# Substitutions in a minibinder against a Bacillales restriction endonuclease

The target is a restriction endonuclease from Bacillales.

Target sequence: MKLFTYNHHLGAQAIPDNVLQPLIESSETIQFKIKKGCAPSLRETIKRQIQLQGWSEEIKVDKSNKITITSMKDNVGLCLQTGNVGRFYADMLKLQTLYLNGKIDSGIVIIPTNNAAKIMGGNLANYERFIRELDLYKKIITIPIHVIGIEE

Starting binder: SLSSFENEEDGAFLRATAQFLRGFGFGPLSDDQIRDIADWLREAFANEDDNFYEELEELRDRLR

Modelled complex:
């Protein structure tokens, strides 16, 4: 897939190369047709690929056990966002909470581009909106984040 | 305040929430209001509530 990247608080520099580079390379090699209603299949494809690299199952954010992030590897939290536009604020708070608790040192968010999200349908979260909102909250969301926009 | 939640079991989430709500345009909130909103946000996030952003805007506007 085509990748677009953005660094929030120097995100990529805070992530070990042996964690980030395999993720980038494998994501670039994925052949996936973006179409209406593909979000569940896209999510499954990416989750299977990162599990092959040793990324964990879902990680609980706090002791309430109600909220989780997609995965973790080597103190790097990962959120895969294929849902509605408002849901990426949850990703910010979840990653920030884990960071304040010392559970992670950095985060990755994988999210469709606006072009991909429009094809997938509905009011989906997108890369261009997410990086704009992250910049608005730069002093509040202090965890280093590497954002990866994906499209066909 | 920054020290208000340091002895709480989920103090990090409460602190992150308090800072986020200030950036969202809420006026001054009591600690109990922050706890109530944080509990509501946990439920909204767990249930994948598509409307929580609009509901949060409405709450902010009611409290002004």
């Amino acid at each position: 897939m085509k990748l677009f990247t953005y660094n929030h608080h120097l995100g990529a520099q805070a992530i070990p190369d042996n964690v980030l580079q395999p993720l980038i390379e494998s994501s670039e090699t994925i052949q996936f047709k973006i179409k209406k209603g593909c979000a569940p299949s896209l999510r499954e494809t990416i989750k299977r690929q990162i599990q092959l690299q040793g990324w964990s199952e879902e990680i609980k954010v706090d002791k309430s056990n109600k909220i989780t992030i997609t995965s973790m590897k080597d103190n790097v939290g990962l959120c895969l966002q294929t849902g509605n536009v408002g849901r990426f604020y949850a990703d910010m708070l979840k990653l920030q909470t884990l960071y304040l608790n010392g559970k992670i040192d950095s985060g990755i968010v994988i999210i469709p581009t606006n072009n991909a999200a429009k094809i997938m349908g509905g009011n989906l979260a997108n890369y261009e909106r997410f990086i704009r909102e992250l910049d608005l909250y730069k002093k509040i969301i202090t965890i280093p984040i590497h954002v990866i926009g994906i499209e066909e | 305040s920054l020290s208000s939640f340091e002895n709480e079991e989920d103090g990090a989430f409460l602190r992150a929430t308090a800072q986020f709500l200030r950036g969202f345009g809420f006026g001054p909130l009591s600690d109990d209001q922050i706890r109530d909103i944080a509990d509501w946000l946990r439920e909204a996030f767990a249930n994948e509530d598509d409307n929580f952003y609009e509901e949060l805007e409405e709450l902010r506007d009611r409290l002004r």

All structures and outcomes here are computed predictions, and none has been checked by experiment.

## Round 1: F13Q

F13Q ranks far worse than the starting design, which remains the template. In the binder's second helix, F13 rests against target I67 and T97; with glutamine, the model cannot place the binder reliably. A flexible amide is probably a poor replacement for a ring on this largely nonpolar patch.

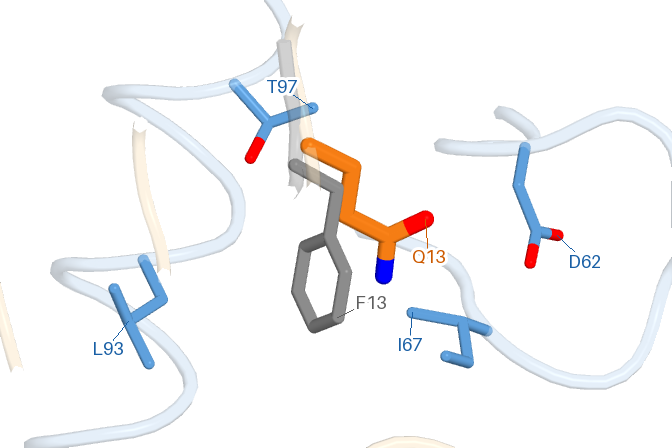
F13Q, with the old side chain in gray, the new one in orange, and target D62, I67, L93 and T97 in blue. Only one of the repeated predictions is pictured each time, with dashes for its possible hydrogen bonds; only those that persist from model to model count as bonds in the text.

## Round 2: G23A

With G23A, predicted binding is stronger. Glycine in helix 2 only grazes target Y137 and I140, whereas alanine sits against both, and binder Q19 now reaches I140 too. The methyl group plausibly fills a small gap while steadying the helix. This design becomes the template.

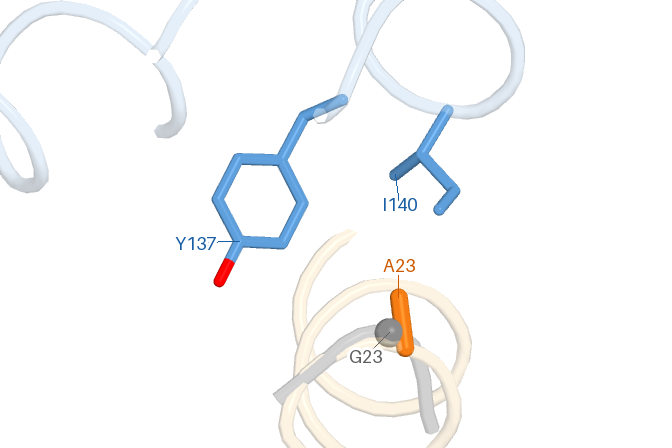
G23A beside target Y137 and I140.

## Round 3: F20Y

F20Y has a strongly negative predicted effect and is dropped. Either ring, projecting from helix 2, touches target Y89, L93 and Y137, so the contacts do not explain the loss. Burying a hydroxyl without a hydrogen-bond partner may be the cost.

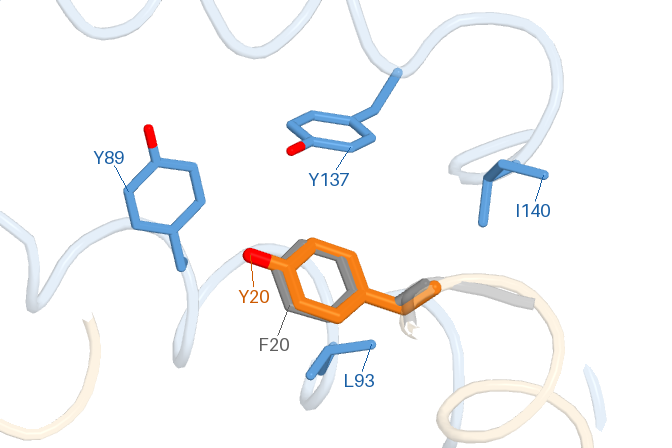
F20Y among target Y89, L93, Y137 and I140.

## Round 4: A12G and Y53F

Together, A12G and Y53F rank higher. In helix 2, A12 merely brushes target T97, L100 and N101, while G12 makes a backbone hydrogen bond to N101, perhaps because it can approach more closely. In helix 4, F53 keeps tyrosine's contact with target Y89.

Binder D10 also gains packing against target K63 and a hydrogen bond to N101, and binder R15 meets target L100. Binder E9 and F45 lose their packing against target K63 and I67, respectively. Neither substitution can take the credit alone, and both enter the template.

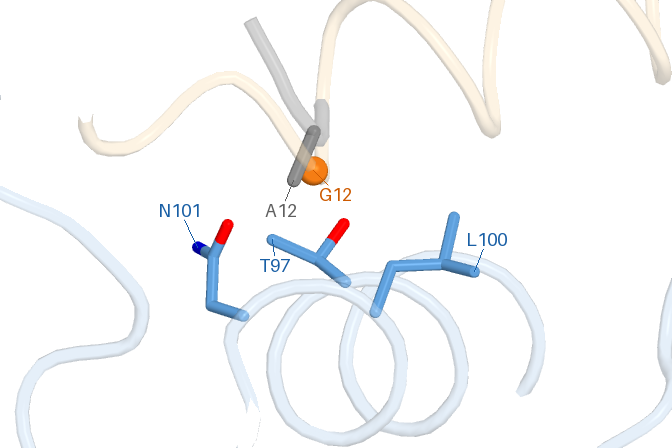
A12G near target T97, L100 and N101.

## Round 5: E54D and E55L

Predicted binding is much weaker with E54D and E55L, so the template stands. Neither helix 4 position holds a steady contact with the target, before or after. Binder D50 loses its hydrogen bond to target N84, while binder F24 gains contact with target Y137. These shifts hardly explain so large a drop; aspartate's low helix propensity or an exposed leucine might unsettle the binder itself.

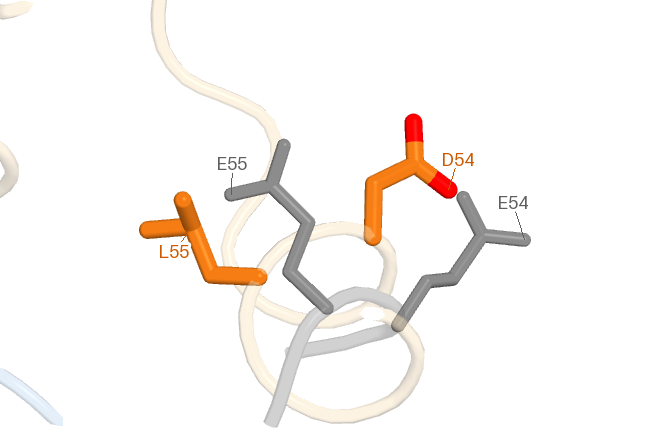
E54D and E55L, with no target residue near enough to draw.

## Round 6: F20I and F53Y

The pair F20I and F53Y ranks far lower and is discarded. In the template, F20 nestles among target Y89, L93, Y137 and I140, and F53 also touches Y89; the variant has no dependable binding mode. Since the starting design accommodates Y53, I suspect the shorter, branched isoleucine, though its effect is not isolated.

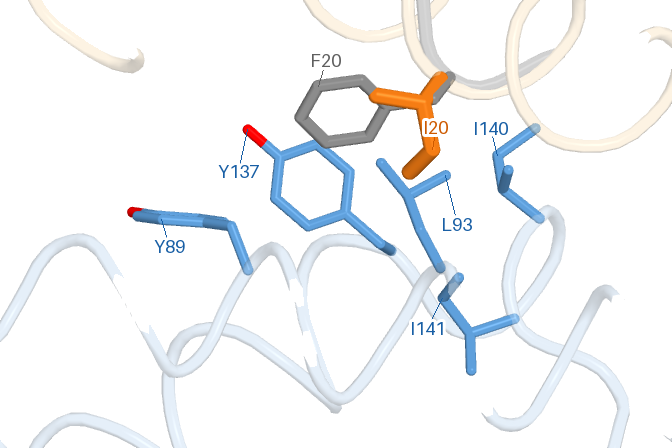
F20I with target Y89, L93, Y137, I140 and I141.

## Round 7: R15K and F24P

For R15K with F24P, the predicted effect is strongly negative, and neither is kept. Binder R15 lies against target L100, and binder F24 skims target Y137. The altered binder's placement is uncertain. Proline could distort helix 2, although the shorter lysine may contribute.

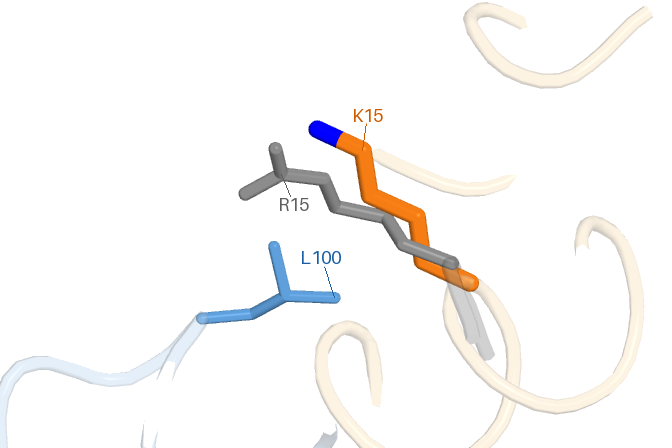
R15K next to target L100.

## Round 8: E48I

E48I ranks far worse, leaving the template unchanged. This loop glutamate forms a salt bridge with target R87; isoleucine touches R87 and neighboring G86 but cannot pair with the charge. Binder F45 regains target I67, but binder D10 loses its hydrogen bond to target N101, and binder A46 and D50 lose packing against target K66 and N84, respectively. The added nonpolar contact apparently cannot repay these losses.

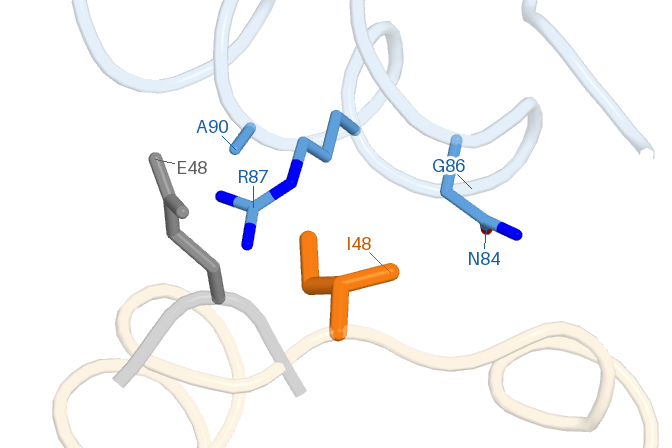
E48I near target N84, G86, R87 and A90.

## Round 9: F13Q and D50F

Combining F13Q and D50F makes predicted binding far weaker, and both are dropped. In the template, F13 covers target I67 and T97, while loop residue D50 hydrogen-bonds to target N84 and pairs with R87. No reliable complex emerges for the variant. F13Q was already damaging alone, so the share due to D50F is unknown.

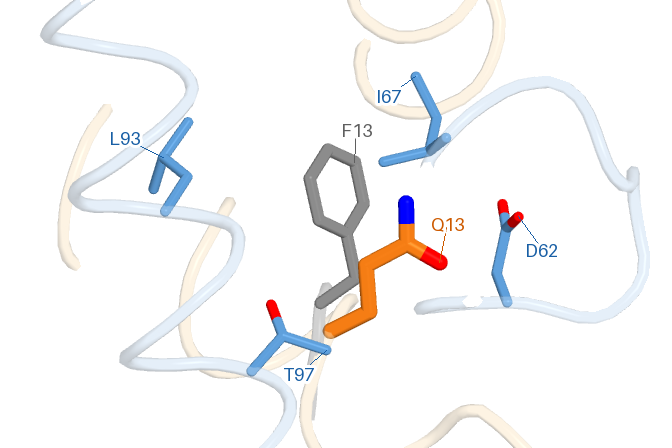
F13Q beside target D62, I67, L93 and T97.

## Round 10: F13Y and A23Y

F13Y with A23Y ranks lower and is not retained. Y13 still meets target I67 and T97, and Y23 extends beyond target Y137 to K139 and I140. Binder E9 regains packing against target K63, but binder D10 loses its hydrogen bond to target N101. Either larger side chain might nudge helix 2 out of position despite the broader contact.

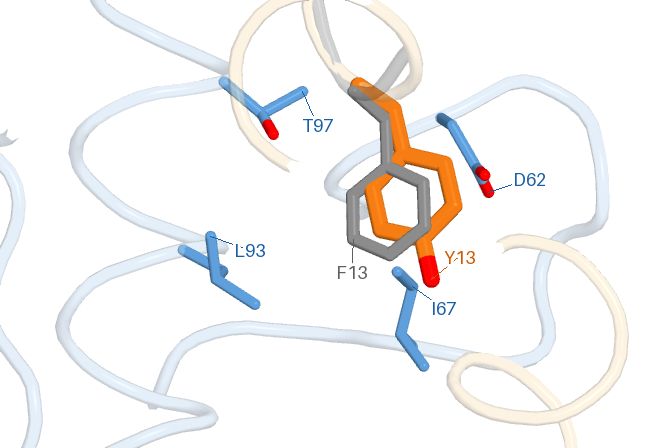
F13Y with target D62, I67, L93 and T97.

## Round 11: F52K

Predicted binding is far weaker after F52K, so phenylalanine stays. From helix 4, its ring lies over target G86 and Y89; with lysine, the binder finds no convincing placement. Glycine leaves the target's helix backbone exposed, a surface that probably suits a flat ring better than a charged chain.

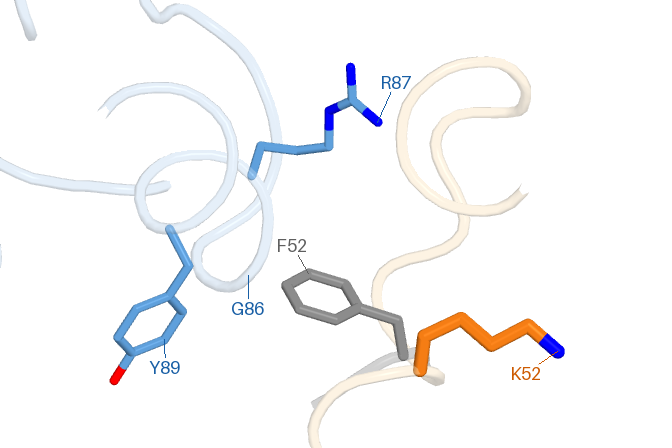
F52K near target G86, R87 and Y89.

## Round 12: F45Y and E48F

F45Y and E48F together have a large negative predicted effect, and the template holds. F45, in helix 3, contacts target A90 and L93, while binder E48 pairs with target R87. The variant's contacts cannot be assigned with confidence. A hydroxyl on a nonpolar patch and the loss of an acid are both plausible causes.

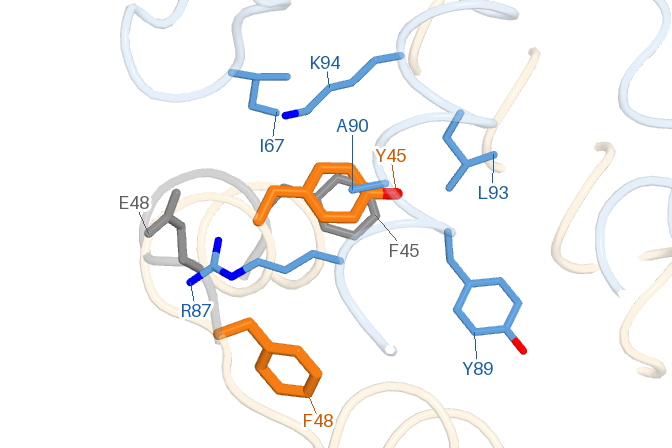
F45Y and E48F among target I67, R87, Y89, A90, L93 and K94.

## Round 13: Q19F and F52Y

With Q19F and F52Y, the ranking is essentially unchanged. Position 19 touches target I140 either way. Y52 stays over target G86 and hydrogen-bonds to its backbone, but gives up contact with Y89. Gains and losses may cancel, and the pair is not carried forward.

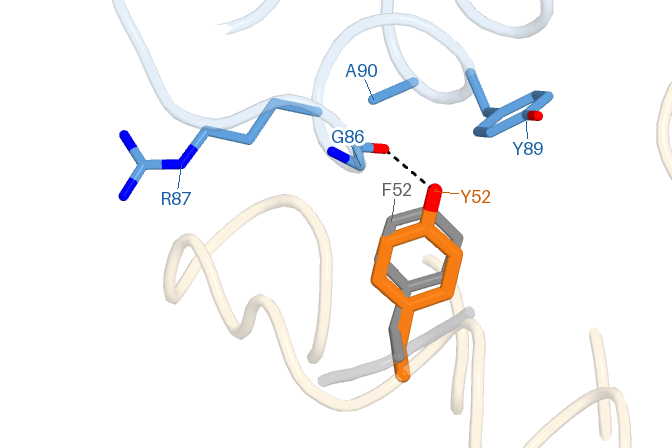
F52Y beside target G86, R87, Y89 and A90.

## Round 14: F13Q

F13Q, now alone on the current template, ranks far lower and is discarded. As in round 1, removing the ring from target I67 and T97 leaves the binding mode unresolved. The substitutions adopted since then evidently do not compensate.

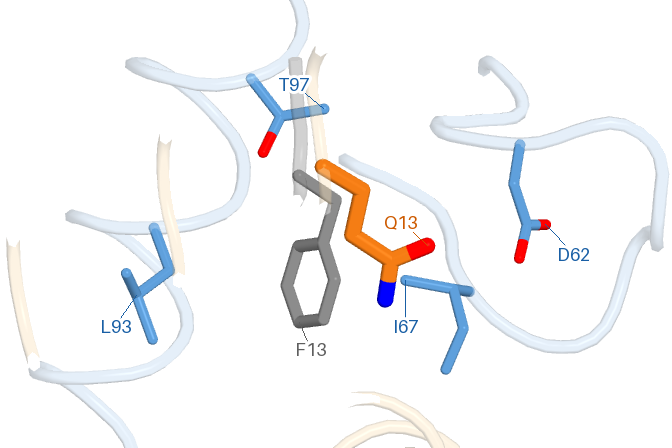
F13Q near target D62, I67, L93 and T97.

## Round 15: E48D

The predicted effect of E48D is about neutral, and the template keeps E48. Aspartate preserves both the packing and the salt bridge with target R87. Set against E48I, this suggests that charge matters more here than side-chain length.

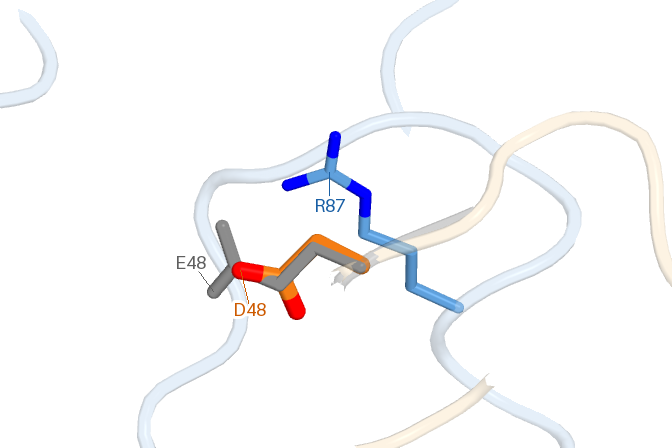
E48D next to target R87.

## Round 16: D50W

D50W ranks worse and is dropped. Aspartate engages target N84 and R87, whereas tryptophan finds no lasting partner, and binder E48 loses its own salt bridge to R87. Binder F45 gains target K94, and binder D10 no longer crowds the like charge of target D62, but disrupting the acidic loop seems to outweigh both.

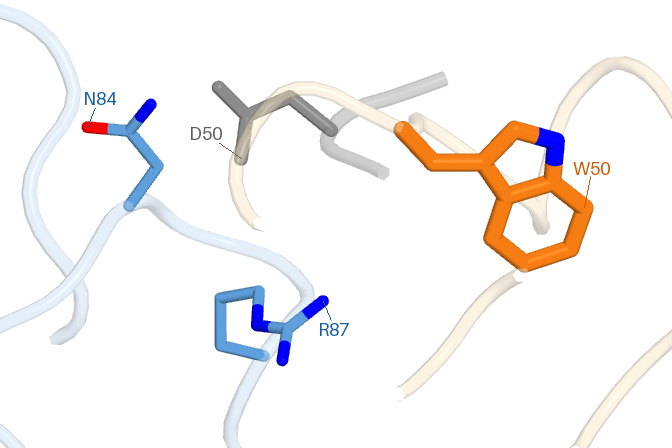
D50W with target N84 and R87.

## Round 17: F45Y and F52M

F45Y plus F52M gives much weaker predicted binding, so neither is adopted. The template sets F45 against target A90 and L93, and F52 against target G86 and Y89; the variant cannot be positioned reliably. Sharing F45Y with round 12 casts suspicion on the hydroxyl, but losing the ring at position 52 could also be responsible.

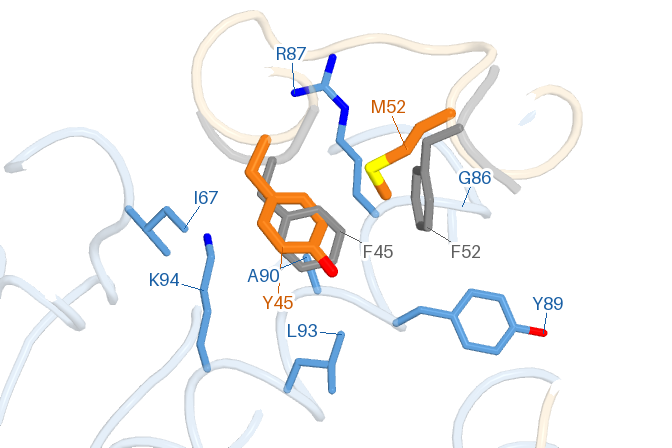
F45Y and F52M among target I67, G86, R87, Y89, A90, L93 and K94.

## The resulting design

The best design is the template from round 4, carrying A12G, G23A and Y53F. It ranks far better than the start, and its interface is modelled with confidence.

Final binder: SLSSFENEEDGGFLRATAQFLRAFGFGPLSDDQIRDIADWLREAFANEDDNFFEELEELRDRLR

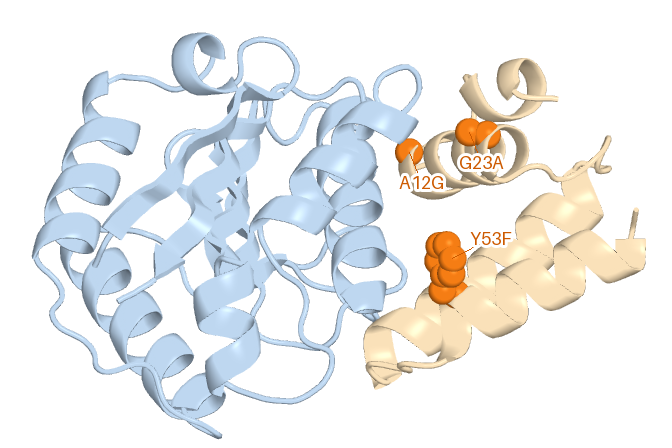
The whole final complex, with the target in pale blue, the binder in pale orange and the side chains that differ from the start as orange spheres.

## What this target wants from a binder

The predictions favor a nonpolar core of binder phenylalanines: F13 on target I67 and T97, F20 among Y89, L93, Y137 and I140, F45 on A90 and L93, and F52 over G86 and Y89. Glutamine at 13, tyrosine at 20 and lysine at 52 are each strongly disfavored. Tyrosine looks unfavorable at 45 and tolerable at 52, though both readings rest on paired substitutions.

Beside that core, they favor acids at binder positions 48 and 50, facing target R87 and, for D50, N84. Glutamate or aspartate serves at 48, while the hydrophobic replacements tried at either site rank lower.

Along binder helix 2, they favor alanine at 23 against target Y137, and glycine at 12 near target N101 when accompanied by F53 in helix 4. They also argue for caution with substitutions that could disturb a helix, even at positions that make little or no contact with the target.